The surface this binder covered was a stretch of strands on the target, rich in lysine and arginine, together with the neighbouring loops and a small hydrophobic patch beside a helix. The target was a DUF4325 domain-containing protein from Candidatus Sumerlaeota, and the binder was a helical minibinder of 64 residues. All structures and binding effects here were computed, not measured in a lab.

Target sequence: MPHIIYKGIADLRAAHGSFESMKADSNGWIIRLNQLYMTSNGETLLFDCTAVRSGFVQSFYALAEQKGNRVTLRIDPHTAVARNEGVKRSLLVIRDFLLLTSPGLEFDKSNLPPEILSLTEDFPPTP

Starting binder: DDDDLDHVKDFEPDEVEGTLHTIKLMKKRGEDAEKYVKAILDVVAKNYPEYYDEFKKRYEEALQ

Backbone model:
Amino acid sequence: MPHIIYKGIADLRAAHGSFESMKADSNGWIIRLNQLYMTSNGETLLFDCTAVRSGFVQSFYALAEQKGNRVTLRIDPHTAVARNEGVKRSLLVIRDFLLLTSPGLEFDKSNLPPEILSLTEDFPPTP
Amino acid sequence: DDDDLDHVKDFEPDEVEGTLHTIKLMKKRGEDAEKYVKAILDVVAKNYPEYYDEFKKRYEEALQ
């Protein structure tokens, strides 16, 4: 399951409060974040997502979960969707959104291809 | 803290290139890449046995 992991404490309540539906272009994919839901304890965000490319539309959910000193961005494993480039790039749009209210998060690891993450040879890009 | 590998349980075969890169990154950081590889290979053996020999070879090479 595609994921990006950060070290640190995210302000998920601030992220939820600032959310407006959005579109972003990522390498020819149109990524839409349509709705955002938060658990009552403020430790999980659920993103209603659409990834669009000519002739292809995929709807799915993605999660941002605070667990201890880590935040995991991932595609919801209950979503039956092909894990194509558009679905993987949706995590980048979510990453950029979360870093607006939580700029202190530090990249830890990901199972996304490094070319999608735009990692350098030695170190990943910092937010 | 001890559950930082929970995400590995949902491993899928098209993730091999991303996980190879993470193994190399963890090695450069002095983190326990061997523990990460063991966790992935346990999932591969259970859920994707047809990929086990290939992924084991690639991951162990990345640990060297």

Each design was made by replacing binder residues in the template, meaning the best design up to that point.

The first design combined glutamate 15 to valine with arginine 29 to histidine, and it was predicted to underperform the starting template by a wide margin. Glu15 had hydrogen-bonded to the target's Asn111 and Met1 backbone, while Arg29 had held target Asp108 through a salt bridge and a hydrogen bond to its backbone. The variant had no reliable pose. Losing either set of polar contacts could have been responsible.

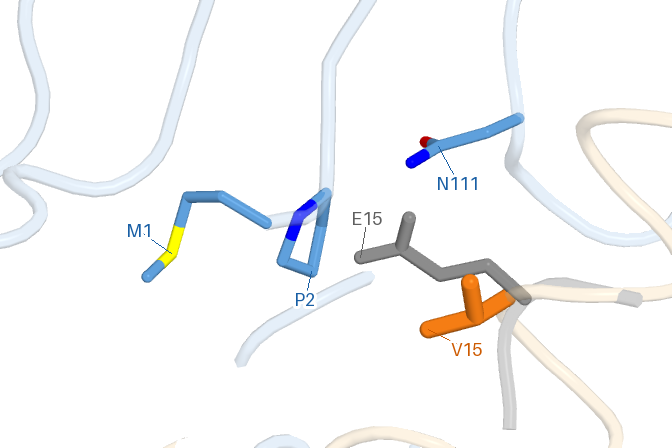
Glutamate 15 to valine, laid onto the earlier pose, with the old side chain gray, the new one orange and target Met1, Pro2 and Asn111 blue. Each close-up shows one of several predicted models, with close polar atoms joined by dashes; the discussion ignores those that don't recur across predictions.

In silico, aspartate 10 to valine lowered affinity. Asp10 had made a backbone-to-backbone hydrogen bond with target Met1. With valine the binder shifted, and its backbone bonded to target Arg83 instead. Binder Glu15 also gained a salt bridge to that arginine but lost its original hydrogen bonds, apparently a poor exchange.

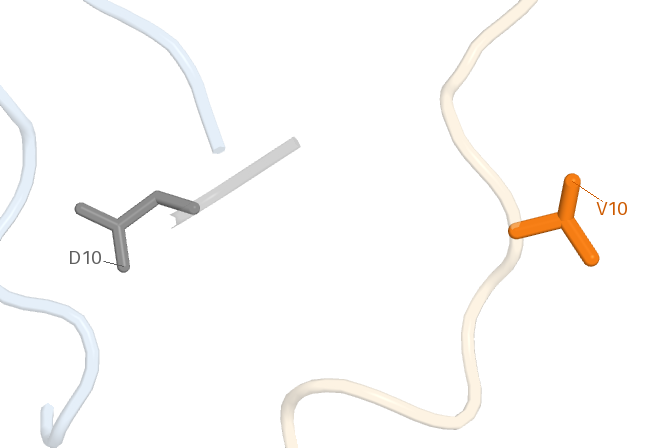
Aspartate 10 to valine, with the old binder laid onto the new pose.

In terms of predicted binding, aspartate 10 to tyrosine was an improvement, and it became the template. Tyr10 kept the backbone hydrogen bond and added packing against target Met1 and Pro77. Aromatic rings sit well against methionine and proline, which probably outweighed the loss of binder Asp4's salt bridge to target Arg70 and binder Glu12's packing against target Arg83.

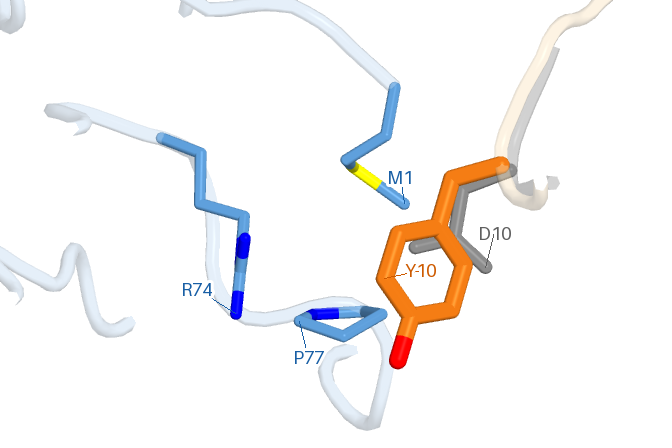
Aspartate 10 to tyrosine, with target Met1, Arg74 and Pro77.

Here glutamate 31 to arginine sharply lowered computed binding. Glu31, in a binder loop, had formed a salt bridge with target Lys7 while lying near the like-charged target Asp108. The arginine variant could not be placed with confidence. The charge reversal presumably turned attraction to the lysine into repulsion.

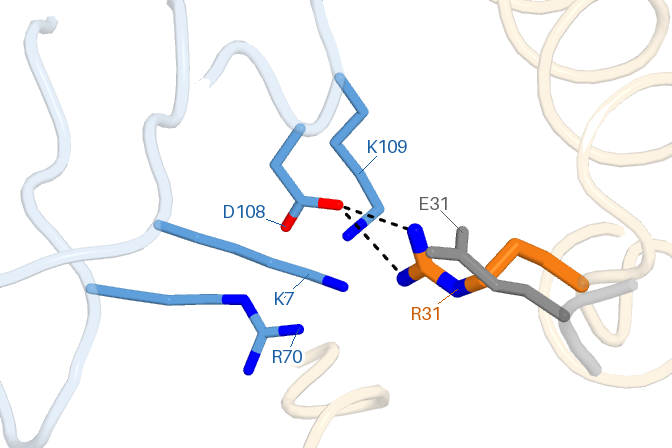
Glutamate 31 to arginine, with target Lys7, Arg70, Asp108 and Lys109.

With threonine 22 to asparagine, the binder was predicted to fall far short of the template. Thr22, in the second helix, had rested against target Lys109 and hydrogen-bonded to the backbone of target Ser110. No dependable pose emerged with asparagine. It can form hydrogen bonds too, but its different reach and shape may not have suited this spot.

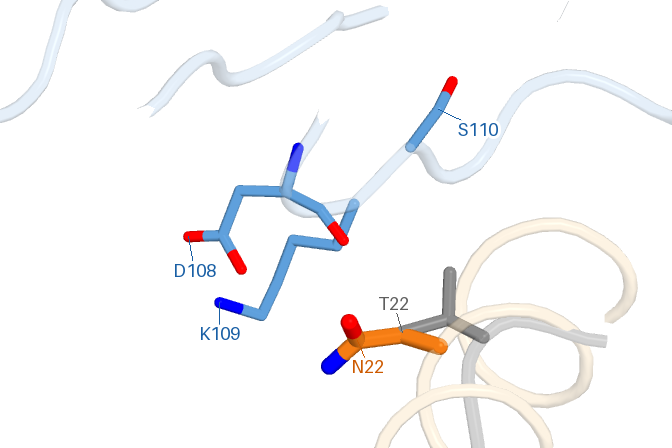
Threonine 22 to asparagine, laid onto the earlier pose, with target Asp108, Lys109 and Ser110.

Histidine 21 to tyrosine together with leucine 25 to glutamine was expected to raise affinity, and both were carried forward. His21 had packed against target Pro114, and Tyr21 reached target Leu117 as well. Leu25 had only grazed target Phe107 and Glu121, and Gln25 merely brushed the phenylalanine. Binder Lys28 lost its salt bridge to target Asp122. Fuller coverage of the hydrophobic patch was a plausible reason for the gain, though neither replacement was tested alone.

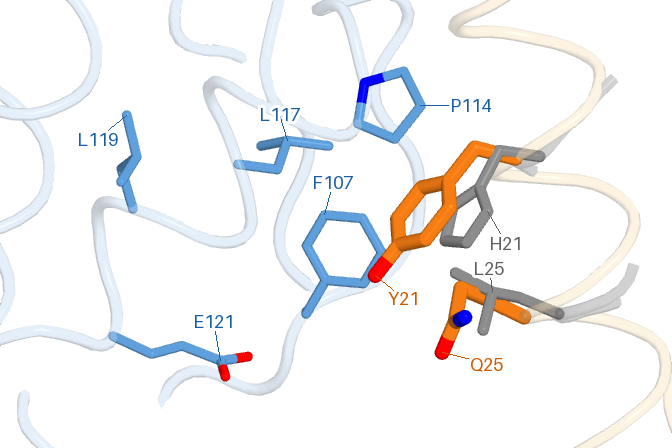
Histidine 21 to tyrosine and leucine 25 to glutamine, with target Phe107, Pro114, Leu117 and Glu121.

On this template, glutamate 31 to arginine was a large step backward in modelled binding. Arg31 gave up the salt bridge to target Lys7 for one with target Asp108, whose backbone it also hydrogen-bonded. However, it lay close to the target's Arg70 and Lys109, and those positive neighbours probably cost more than the new pairing returned.

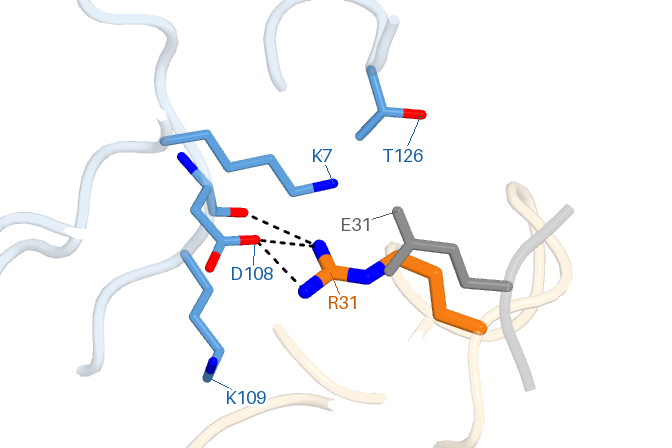
Glutamate 31 to arginine, with target Lys7, Asp108, Lys109 and Thr126.

Here tyrosine 21 to threonine greatly reduced predicted binding. The ring had covered target Pro114 and Leu117, and without it the binder had no convincing placement. Threonine was probably too short to reach across that patch.

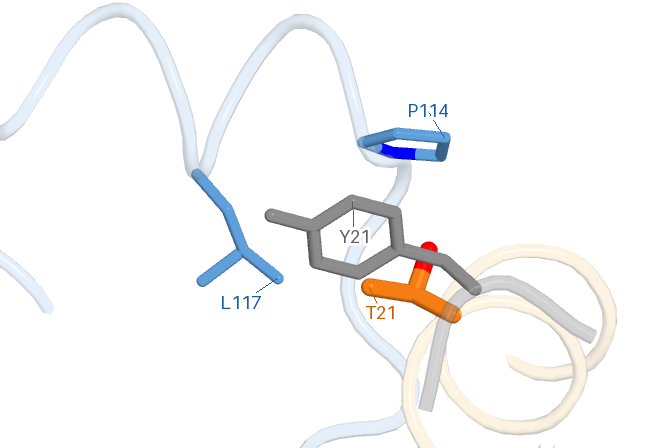
Tyrosine 21 to threonine, laid onto the earlier pose, with target Pro114 and Leu117.

The next design paired aspartate 3 to tyrosine with leucine 5 to glutamine, and it was computed to do far worse than the template. In the binder's N-terminal loop, Asp3 had formed salt bridges with target Arg70 and Lys109, whereas Leu5 had made only glancing contact with that lysine. The new pose was uncertain. The lost negative charge seemed the likelier cause, but the effects could not be separated.

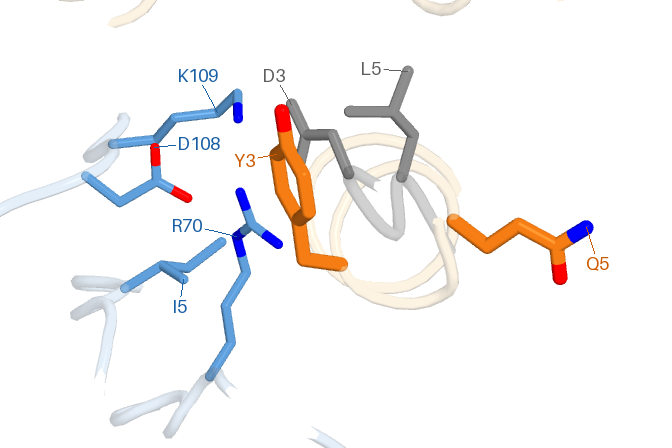
Aspartate 3 to tyrosine and leucine 5 to glutamine, laid onto the earlier pose, with target Ile5, Arg70, Asp108 and Lys109.

In silico, tyrosine 36 to lysine cut affinity heavily. Tyr36, in the third helix, had lain against target Lys109, which the new lysine hardly reached. The binder shifted, and its Asp2 and Asp3 lost contacts with target Arg70. Trading a broad ring for a positive charge beside a target lysine likely removed support for the pose.

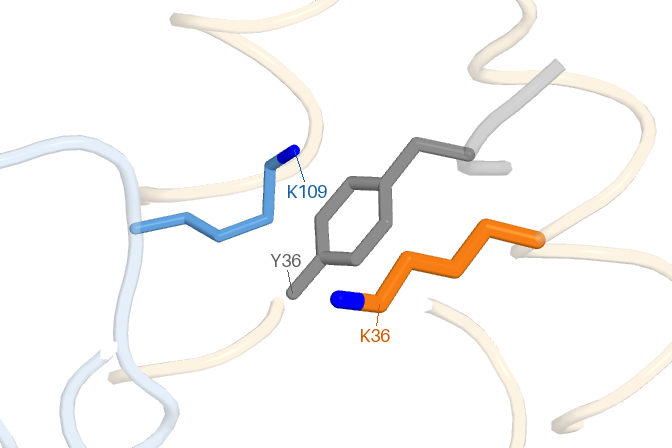
Tyrosine 36 to lysine, with target Lys109.

For predicted binding, tyrosine 10 to glycine plus tyrosine 21 to asparagine was a major setback. This removed both the ring against target Met1 and Pro77 and the ring against target Pro114 and Leu117, and no trustworthy pose remained. Lost packing was a reasonable explanation, and glycine may also have loosened the first helix, but each replacement's share was unknown.

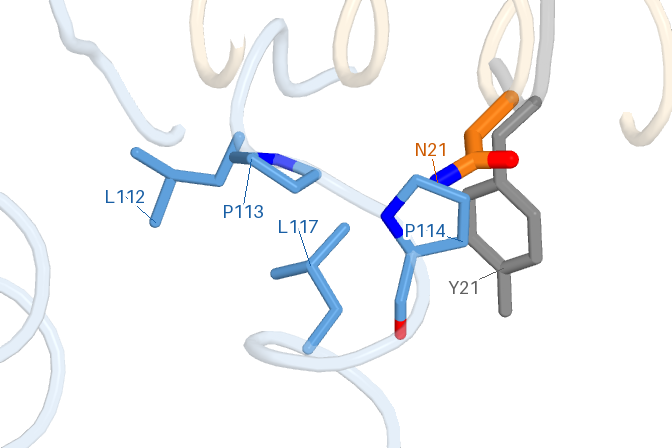
Tyrosine 21 to asparagine, laid onto the earlier pose, with target Leu112, Pro113, Pro114 and Leu117.

Here aspartate 4 to tryptophan with tyrosine 36 to histidine lowered computed binding. Asp4 had formed a salt bridge with target Lys67. Trp4 instead hydrogen-bonded to target His3 and packed against the target's His3, Ile5 and Lys109, while His36 kept little of the tyrosine's contact with Lys109. The binder moved, and its Asp3 lost the salt bridge to target Arg70. The tryptophan's new contacts apparently did not cover the combined losses.

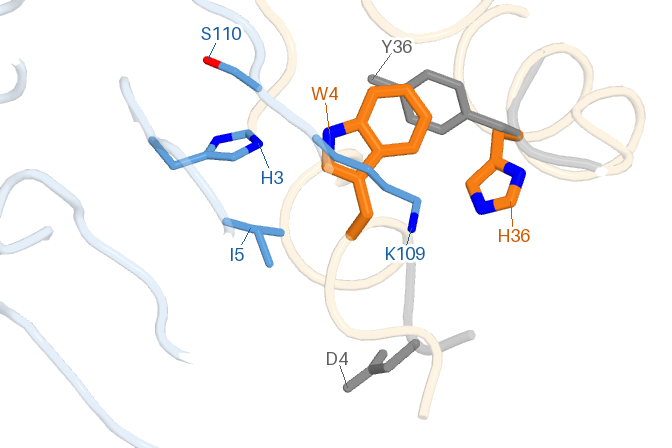
Aspartate 4 to tryptophan and tyrosine 36 to histidine, with the old binder laid onto the new pose, near target His3, Ile5, Lys109 and Ser110.

Glutamate 31 to tyrosine was assessed next, and the binder was predicted to underperform the template badly. No credible pose was found. A neutral ring would have eased any repulsion from target Asp108 but could not form the salt bridge to target Lys7. Together with the arginine results, this suggested that the negative charge itself mattered.

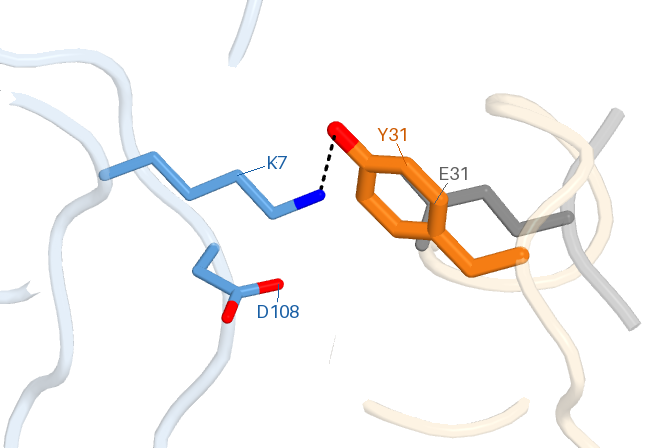
Glutamate 31 to tyrosine, with target Lys7 and Asp108.

Glutamate 15 to lysine was expected to weaken affinity severely. Glu15 had packed against and hydrogen-bonded to target Met1 and Asn111, and the lysine variant had no well-defined placement. Lysine cannot accept hydrogen bonds as a carboxylate does, and its charge may have been unwelcome near target Arg83.

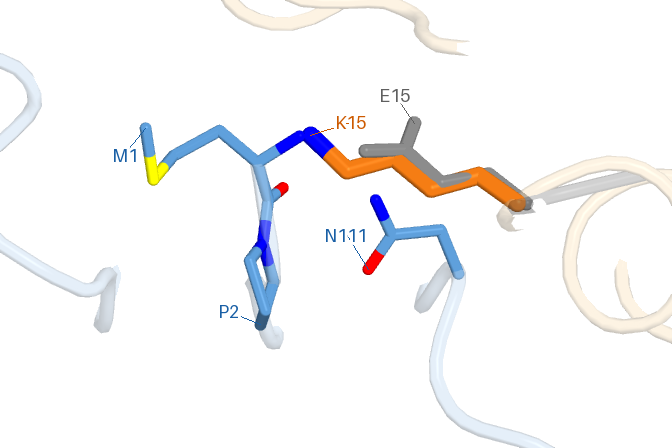
Glutamate 15 to lysine, laid onto the earlier pose, with target Met1, Pro2 and Asn111.

In terms of modelled binding, arginine 29 to lysine was a large loss. Arg29 had engaged target Asp108 through packing, a salt bridge and a hydrogen bond to its backbone, whereas Lys29 scarcely touched it. Binder Glu31 also lost its salt bridge to target Lys7, and binder Tyr36 its packing against target Lys109, although new contacts appeared elsewhere. The site seemed to need arginine's longer reach and broad guanidinium group as well as its charge.

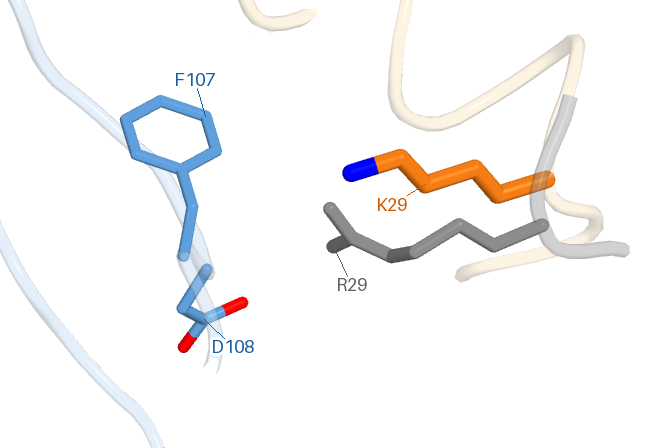
Arginine 29 to lysine, with target Phe107 and Asp108.

Here glutamate 15 to aspartate raised predicted binding, and the design became the template. The shorter side chain let go of target Met1, kept its hydrogen bond and packing with target Asn111, and gained a salt bridge to target Arg83. Binder Glu12 also packed against that arginine, while binder Tyr21 and Arg29 picked up contacts with target Phe107. The benefit probably came from both the new charge pair and a better seating of the second helix.

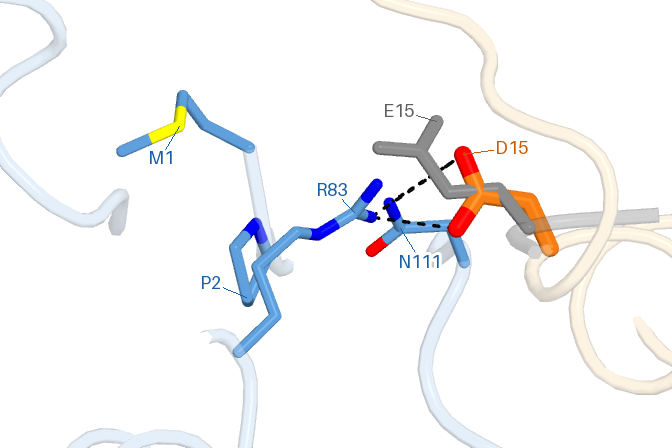
Glutamate 15 to aspartate, with target Met1, Pro2, Arg83 and Asn111.

With arginine 29 to lysine and glutamate 31 to arginine together, the binder was predicted to trail the template by a long way. Lys29 kept the hydrogen bond to the backbone of target Phe107 but lost hold of target Asp108. Arg31 took over that salt bridge, at the price of sitting near the target's Lys7, Arg70 and Lys109. Each replacement had fared poorly alone, and moving the arginine along the chain did not appear to compensate.

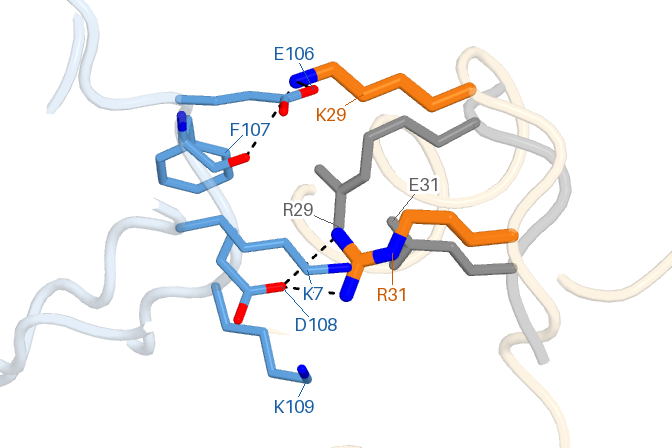
Arginine 29 to lysine and glutamate 31 to arginine, with target Lys7, Phe107, Asp108 and Lys109.

The best design overall carried aspartate 10 to tyrosine, glutamate 15 to aspartate, histidine 21 to tyrosine and leucine 25 to glutamine. It was predicted to bind far better than the start, with a confidently modelled interface.

Final binder: DDDDLDHVKYFEPDDVEGTLYTIKQMKKRGEDAEKYVKAILDVVAKNYPEYYDEFKKRYEEALQ

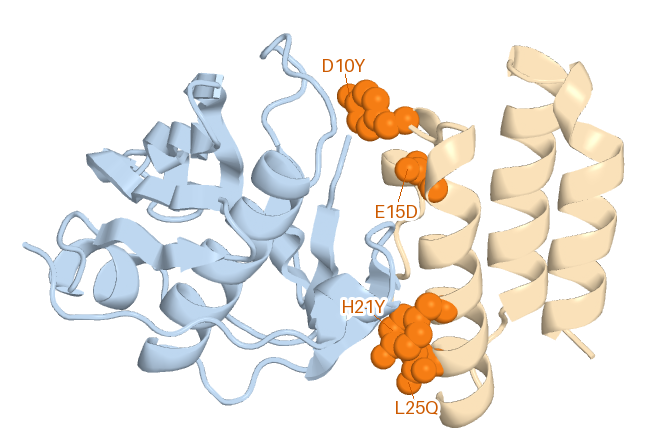
The whole final complex, with the target pale blue, the binder pale orange and the side chains that differ from the start as orange spheres.

Against this target, the predictions favored acidic side chains facing the basic surface. Binder position 15 did best with aspartate, reaching target Arg83 and Asn111, and position 31 with glutamate, paired with target Lys7. The acidic N-terminal loop met the target's Lys67, Arg70 and Lys109, though it was only altered in paired replacements. Tyrosine was favored for packing: at binder position 10 against target Pro77, at 21 against target Phe107, Pro114 and Leu117, and at 36 against target Lys109. Binder Gln25 ended up against target Phe107, but its own contribution was never isolated.

The predictions also favored keeping binder Thr22 against the backbone of target Ser110 and binder Arg29 on target Asp108, where even chemically similar replacements were costly. They argued against positive charge at binder positions 15, 31 and 36, against a neutral ring at 31, and against trading the interface tyrosines for smaller side chains.